# Nanobody design review: the MSP domain of CFAP65

The surface covered by this nanobody lay on the MSP domain of cilia- and flagella-associated protein 65 (CFAP65) from *Chlamydomonas reinhardtii*. It comprised an N-terminal loop, the strand and loop that follow, and a short helix nearby.

Target sequence: FLHSNPEFGPKVELSSRAVAFPPCRPGERVHQTLLIANSGDTPVAFSFGAAGAALGPLFSAKPAAGVVPPQGHVLVALRFAPTDTRPAAANALVTFNGVASNAVSVSLRGAAHTPRLTTDLP

Starting nanobody: EVQLVESGGGLVQPGGSLTLSCAASGFTFSDYTMAWYRQAPGKKRELVAAILPNGGTDYMDSVKGRFTISRDNAKNSVYLQMNSLRAEDTAVYYCARRDPLRVSAYSWGQGTLVTVSS

Folding the sequences together gives this model.
């Protein structure tokens, strides 16, 4: 009923909520960067919960937790490390200042491929 | 475009119950944190309840045990069951979708008025 959307919670912005990793082979590792910016005047803690364990075995975040300085940012290296050619997915829940209602879900998707030649097609 | 349409507000006596509904469109509903906020006259808008994509919930202290937020992803809808209503629950209630990237920013519906009065 007022004209603007009021701000609630920390003034944090993520660079993406959907991260697709480039194609790779099983046993390789590929990376993507997530930027977390803080335009507020107070430091903001972030966490990928359980030190990143919710990402599953094929994805990781480094750092898995930290503090975004006021008027600053952090870079989080997301890694995909497949062991086979099955498509992989995770939904990472990033929390801020330990408040569940502030969490952001970041989807991670990746798949590994092996090159092959086929001399007989069905 | 994002649209959030609240319904279910009205006049109710203290101790009564209401169910608020919010119909959402224009986005992949199941991917977003949804919330109910409320604003009483002369007061700041405040979080009442939030529900995450994974179904986790959070409530303001004064409504815990009385209000229940829920979602139906098949119907693109979020609900607020309000029981044991008190005069201090009188407010315009807003359905909100949190911005996918900015934690403090929301898209809002137009609101539905709840009046708790004898």
């Amino acid at each position: 009923f007022l004209h603007s959307n009021p701000e609630f919670g920390p003034k944090v912005e993520l660079s993406s909520r959907a991260v697709a990793f480039p194609p790779c082979r099983p046993g390789e590792r590929v990376h993507q960067t997530l930027l977390i910016a803080n335009s507020g005047d107070t430091p903001v803690a972030f966490s990928f919960g359980a030190a990143g364990a919710a990402l599953g075995p094929l994805f990781s975040a480094k750092p898995a937790a930290g503090v975004v300085p006021p008027q600053g940012h952090v870079l989080v290296a997301l890694r995909f490390a497949p062991t086979d050619t099955r498509p992989a997915a995770a939904n990472a829940l990033v929390t801020f200042n330990g408040v569940a209602s502030n969490a952001v879900s970041v989807s991670l998707r990746g798949a590994a491929h092996t090159p092959r030649l086929t001399t007989d097609l069905p | 475009e994002v649209q959030l349409v609240e319904s279910g507000g009205g006049l109710v006596q203290p101790g009564g119950s209401l169910t608020l509904s919010c119909a959402a469109s224009g986005f992949t509903f199941s991917d977003y944190t949804m919330a109910w906020y409320r604003q009483a006259p002369g007061k700041k808008r405040e979080l009442v309840a939030a529900i995450l994509p994974n179904g986790g919930t959070d409530y303001m202290d004064s409504v815990k045990g009385r209000f229940t937020i829920s979602r139906d992803n098949a119907k693109n809808s979020v609900y607020l069951q309000m029981n044991s209503l008190r005069a201090e629950d009188t407010a315009v209630y807003y359905c909100a979708r949190r911005d996918p990237l900015r934690v403090s920013a929301y898209s809002w519906g137009q609101g539905t008025l709840v009046t708790v009065s004898s």

All structures and outcomes here were computed, so each verdict reflects a predicted interface and no measured affinity. Residues are numbered sequentially along each chain, without an antibody numbering scheme.

In the starting model, CDR3 residues Leu101, Val103 and Ser104 formed backbone hydrogen bonds with target Leu14, Val12 and Phe8, respectively. The binder's framework residues Tyr37, Arg45 and Trp108 gathered around target Phe8, while its Asp58 and Arg98 reached the helix.

## 1. Serine in place of Ala105

Ala105, in the binder's CDR3, had no consistent contact with the target. With serine there, predicted affinity was essentially unchanged, and the starting nanobody remained the working design. The serine only grazed target Glu7, probably too lightly to matter.

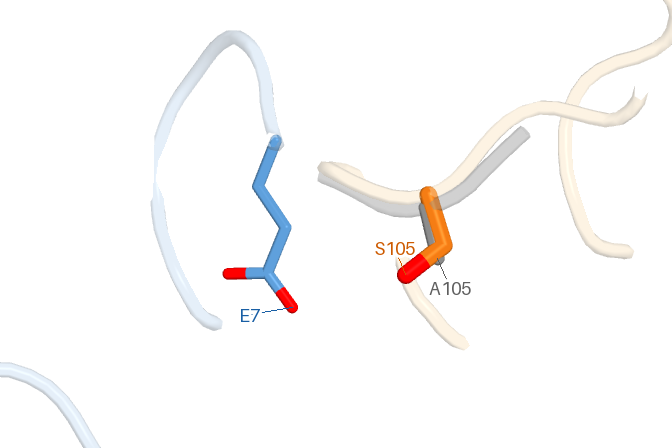
Serine (orange) in place of binder Ala105 (gray), with target Glu7 in blue. Each close-up shows one of several predicted models, with close polar atoms joined by dashes; the discussion ignores those that don't recur across predictions.

## 2. Tyrosine in place of Ser104

Binder Ser104 rested against target Glu7 and Phe8, besides bonding to the latter's backbone. Tyrosine was computed to be favorable and entered the working design. It lay against target Pro10, Lys11 and Val12. Covering this stretch with a larger side chain plausibly outweighed the loss of the serine's contacts.

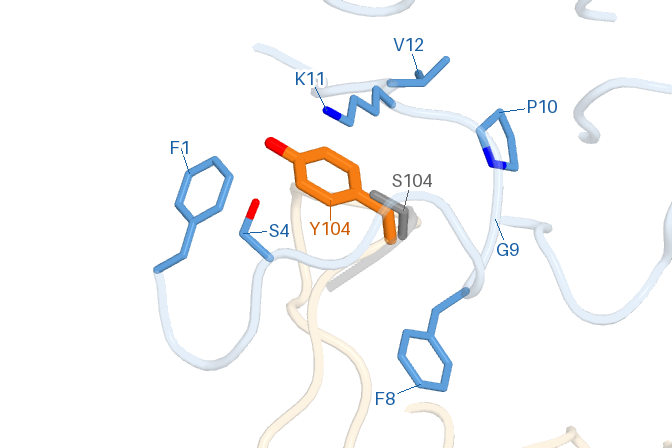
Tyrosine in place of binder Ser104, with target residues including Phe8, Pro10, Lys11 and Val12.

## 3. Histidine in place of Tyr106

CDR3 residue Tyr106 packed against target Phe8. Histidine brought a large predicted loss and was not kept. No reliable binding arrangement emerged, so it is only an inference that the smaller, more polar ring made a poorer partner for phenylalanine.

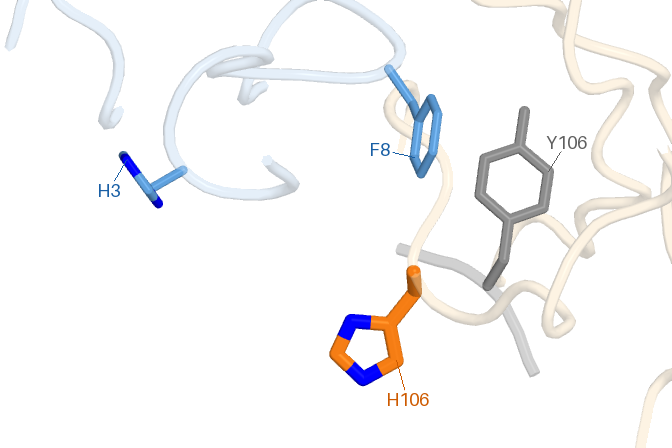
Histidine in place of binder Tyr106, with target His3 and Phe8.

## 4. Tyrosine in place of Arg102

Arg102, in CDR3, touched target Phe1 and Glu13. Predicted affinity decreased sharply with tyrosine, so arginine stayed. The nanobody could no longer be placed with confidence. Removing a positive charge beside the target's glutamate may have contributed.

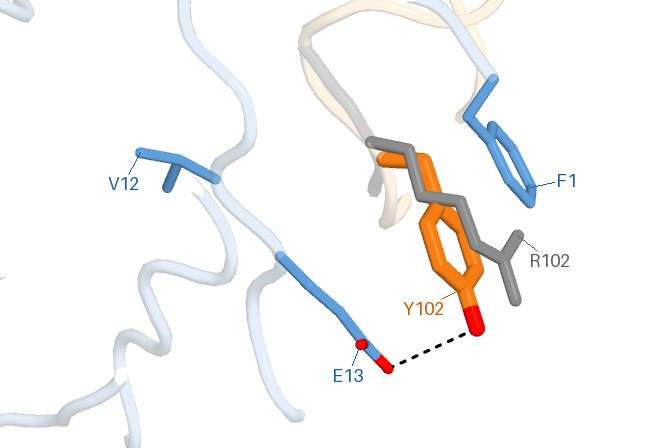
Tyrosine in place of binder Arg102, with target Phe1, Val12 and Glu13.

## 5. Phenylalanine in place of Arg102

This design put a nonpolar ring where binder Arg102 had met target Phe1 and Glu13. It greatly underperformed the working design in silico and was set aside. Again the modelled complex was uncertain, suggesting that tyrosine's hydroxyl had not been the main problem.

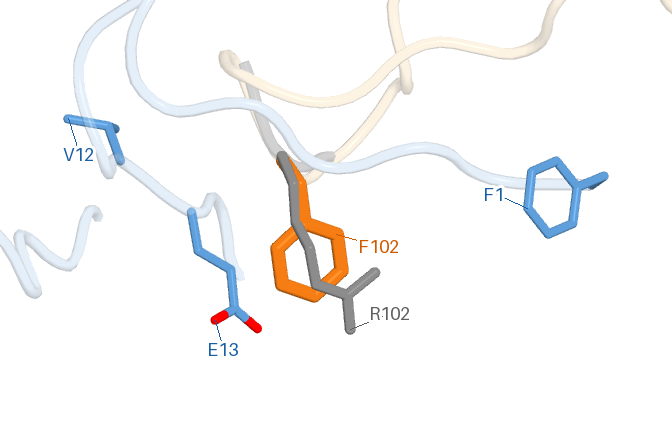
Phenylalanine in place of binder Arg102, with target Phe1, Val12 and Glu13.

## 6. Glutamine in place of Leu101

Binder Leu101 paired with the backbone of target Leu14 and nestled against Leu14, Ser16 and Arg17. Predicted affinity was lower with glutamine, and leucine was retained. Glutamine preserved the pairing and added a hydrogen bond to the Leu14 backbone, but packed only against Ser16. The new bond apparently did not repay the lost packing and the cost of taking an amide out of water.

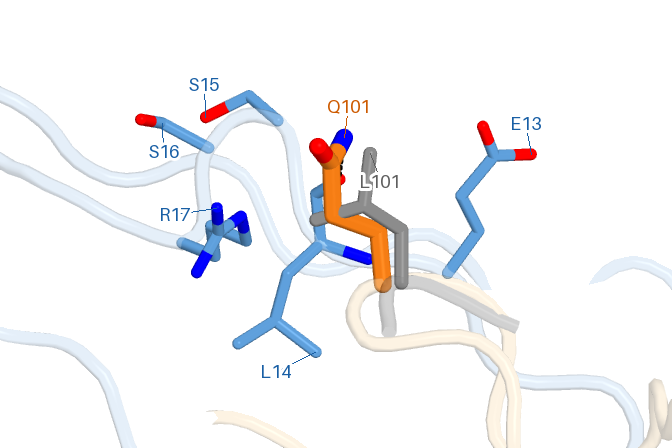
Glutamine in place of binder Leu101, with target Glu13 through Arg17.

## 7. Aspartate in place of Asn54 and leucine in place of Gly56

Neither Asn54 nor Gly56, both in CDR2, had lasting contact with the target. Together the mutations gave a predicted gain, and both were carried forward. Asp54 still made no steady contact, while Leu56 brushed target Leu93 and Ala100. A little added hydrophobic contact or a change in loop shape could have helped, but neither mutation was tested alone.

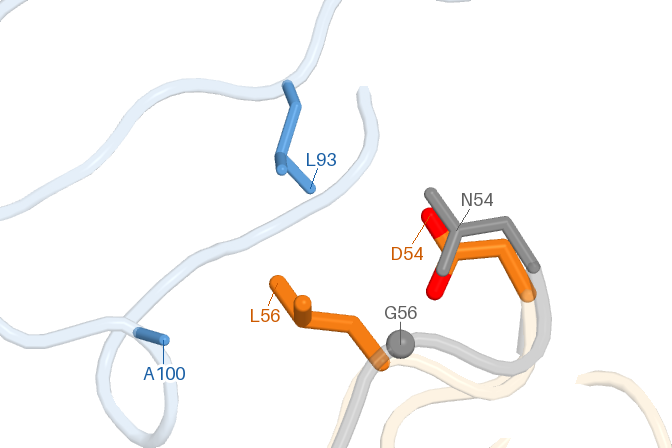
Aspartate and leucine in place of binder Asn54 and Gly56, with target Leu93 and Ala100.

## 8. Aspartate in place of Tyr104

Binder Tyr104 covered target Pro10, Lys11 and Val12. The aspartate design performed about equally in silico, so tyrosine stayed. Asp104 touched target Gly9, Pro10 and Lys11 and formed a salt bridge with the lysine, while another bridge appeared between binder Asp31 and target Arg17. Charge pairing may have compensated for the missing ring.

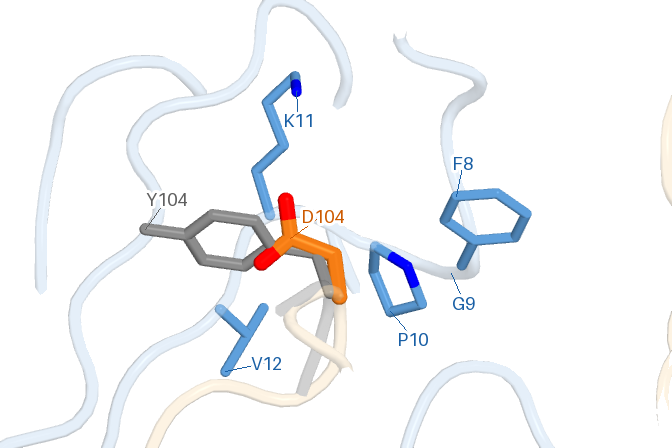
Aspartate in place of binder Tyr104, with target Phe8 through Val12.

## 9. Aspartate in place of Pro100

CDR3 residue Pro100 leaned on target Arg17. Predicted affinity increased with aspartate, which joined the working design. Asp100 kept that contact and added a salt bridge, and binder Asp31 exchanged its backbone hydrogen bond to the same arginine for a salt bridge. Matching the arginine's charge, which proline cannot do, was the likely benefit.

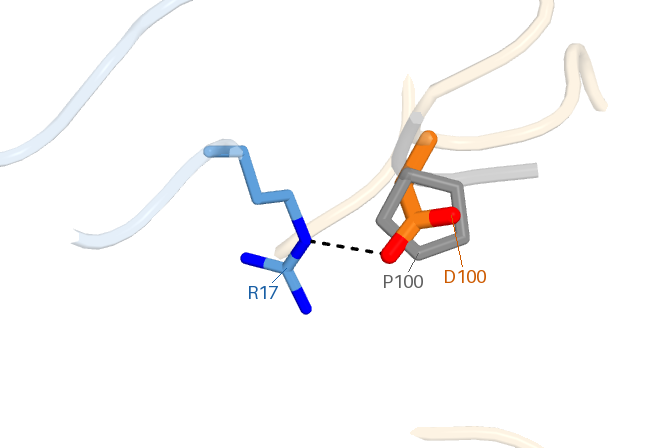
Aspartate in place of binder Pro100, with target Arg17.

## 10. Isoleucine in place of Leu101 and leucine in place of Tyr104

Binder Leu101 contacted target Leu14, Ser16 and Arg17. Binder Tyr104 now touched target Glu7 and Pro10 through Val12, and shared a backbone hydrogen bond with Phe8. The double mutation was computed to be strongly unfavorable and was dropped. It yielded no trustworthy complex. Altered branching at position 101, loss of the ring at 104, or both could have spoiled the fit.

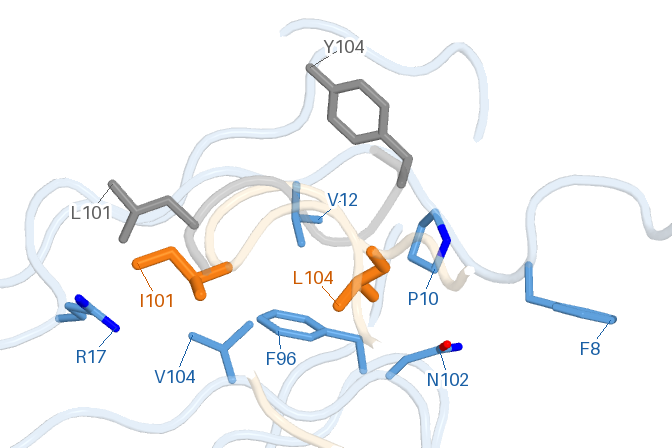
Isoleucine and leucine in place of binder Leu101 and Tyr104, with target residues including Phe8, Pro10, Val12 and Arg17.

## 11. Asparagine in place of Arg102

In the working design, binder Arg102 lay against target Glu13. Asparagine caused a large predicted loss and was not adopted. It still touched Glu13, but binder Asp58 and Arg98 lost contacts at the helix. All three replacements removed a long, positively charged side chain, so length or charge probably mattered, although the arginine showed no salt bridge.

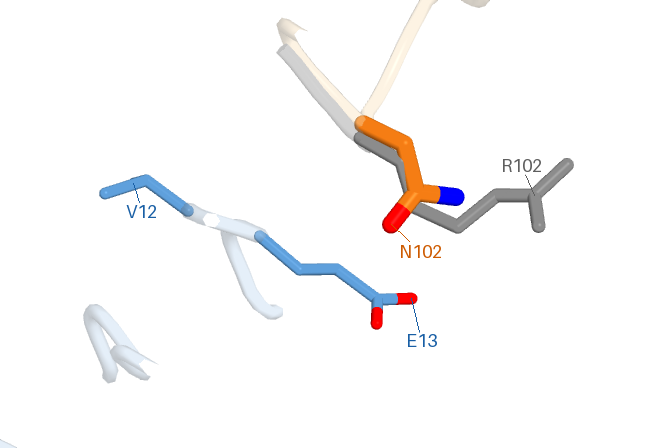
Asparagine in place of binder Arg102, with target Val12 and Glu13.

## 12. Phenylalanine in place of Leu52

Leu52, in CDR2, sat against target Ala103. With phenylalanine, predicted affinity was much lower, leaving the working design unchanged. The ring still met Ala103, but binder Ala50 lost its packing with target Ser101, and Asp58 a hydrogen bond to it. The salt bridge from binder Asp31 also disappeared. The extra bulk may have shifted the nanobody on the target.

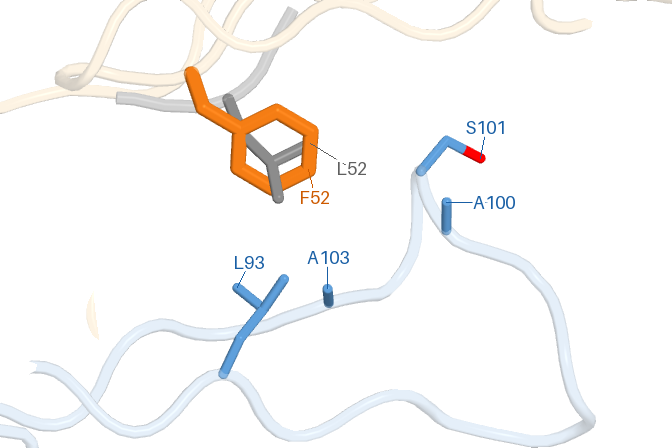
Phenylalanine in place of binder Leu52, with target Leu93, Ala100, Ser101 and Ala103.

## 13. Tryptophan in place of both Leu101 and Tyr104

These binder residues sat at opposite ends of the target strand, Leu101 by target Leu14 and Arg17, and Tyr104 by Pro10 through Val12. The design with two tryptophans underperformed by a wide margin in silico and was discarded. Its placement was too uncertain to interpret. Crowding was a plausible cause, though it could not be assigned to either mutation.

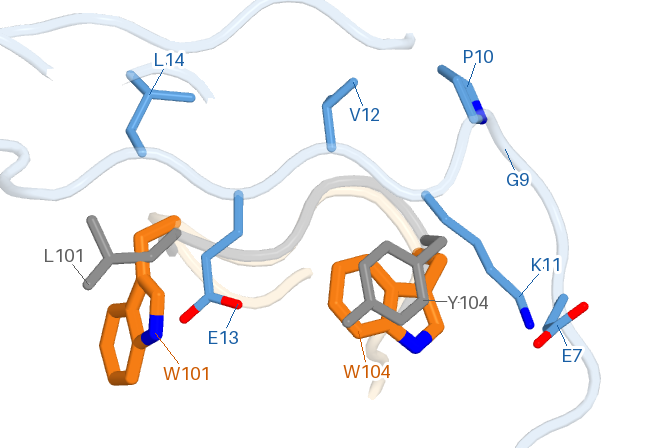
Tryptophan in place of binder Leu101 and Tyr104, with target Glu7 and Gly9 through Leu14.

## 14. Leucine in place of Tyr106

Here an aliphatic side chain replaced binder Tyr106, a neighbour of target Phe8. Predicted affinity decreased steeply, and tyrosine was kept. Leucine still reached Phe8, but binder Tyr37 and Arg45 no longer did. Taken with the histidine result, this suggested that tyrosine's large ring helped organize the cluster around Phe8.

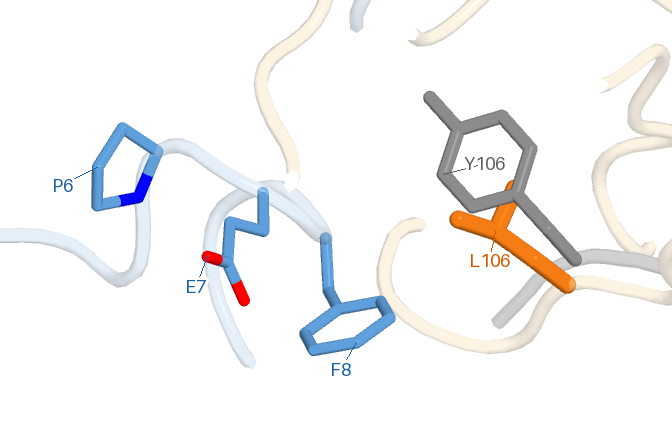
Leucine in place of binder Tyr106, with target Pro6, Glu7 and Phe8.

## 15. Threonine in place of Leu52

This mutation put a smaller, polar residue where binder Leu52 met target Ala103. It was computed to be highly unfavorable and was not carried forward. Threonine only skimmed target Ala100 and Ala103, and binder Asp58 lost contacts with the helix. Since both a larger and a smaller residue fared poorly, leucine's size and shape probably helped seat CDR2.

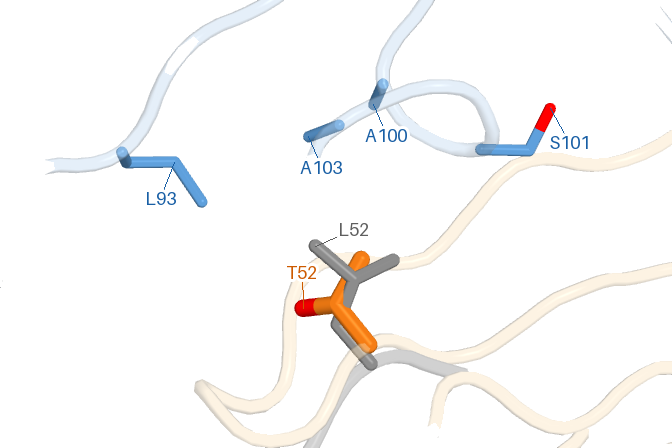
Threonine in place of binder Leu52, with target Leu93, Ala100, Ser101 and Ala103.

## The best design and what the predictions favor

Design 9 was the best overall, with a confidently modelled interface and much higher predicted affinity than the start. It carried aspartate in place of Asn54, leucine in place of Gly56, aspartate in place of Pro100 and tyrosine in place of Ser104.

Final nanobody: EVQLVESGGGLVQPGGSLTLSCAASGFTFSDYTMAWYRQAPGKKRELVAAILPDGLTDYMDSVKGRFTISRDNAKNSVYLQMNSLRAEDTAVYYCARRDDLRVYAYSWGQGTLVTVSS

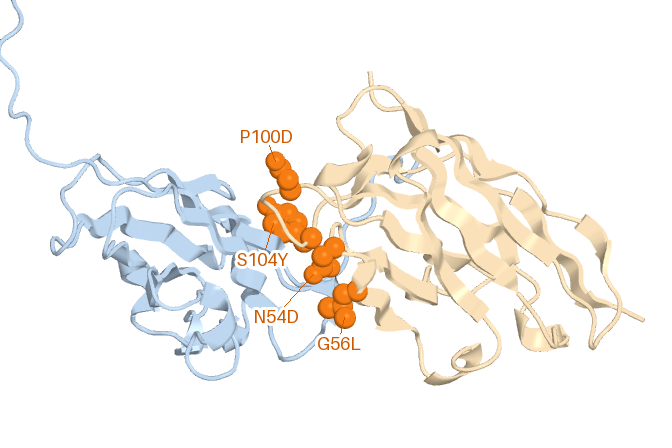
The final complex, with the target pale blue, the binder pale orange and the mutated side chains as orange spheres.

The predictions favor a CDR3 that pairs its backbone with target Val12 and Leu14. Along that loop, they favor aspartate at binder position 100 facing target Arg17, leucine at 101 for packing, and arginine at 102 beside target Glu13. At binder position 104 they prefer a side chain that engages target Pro10 and Lys11, with tyrosine and aspartate about equal. Tyrosine suits binder position 106, where it joins the framework around target Phe8, and leucine suits position 52 against target Ala103. Binder Asp58, Arg98 and Val103 also carried modelled contacts but were never varied.

The predictions argue against uncharged replacements for binder Arg102, smaller residues at 106, resizing Leu52, trading Leu101's packing for a polar contact, and reshaping positions 101 and 104 together.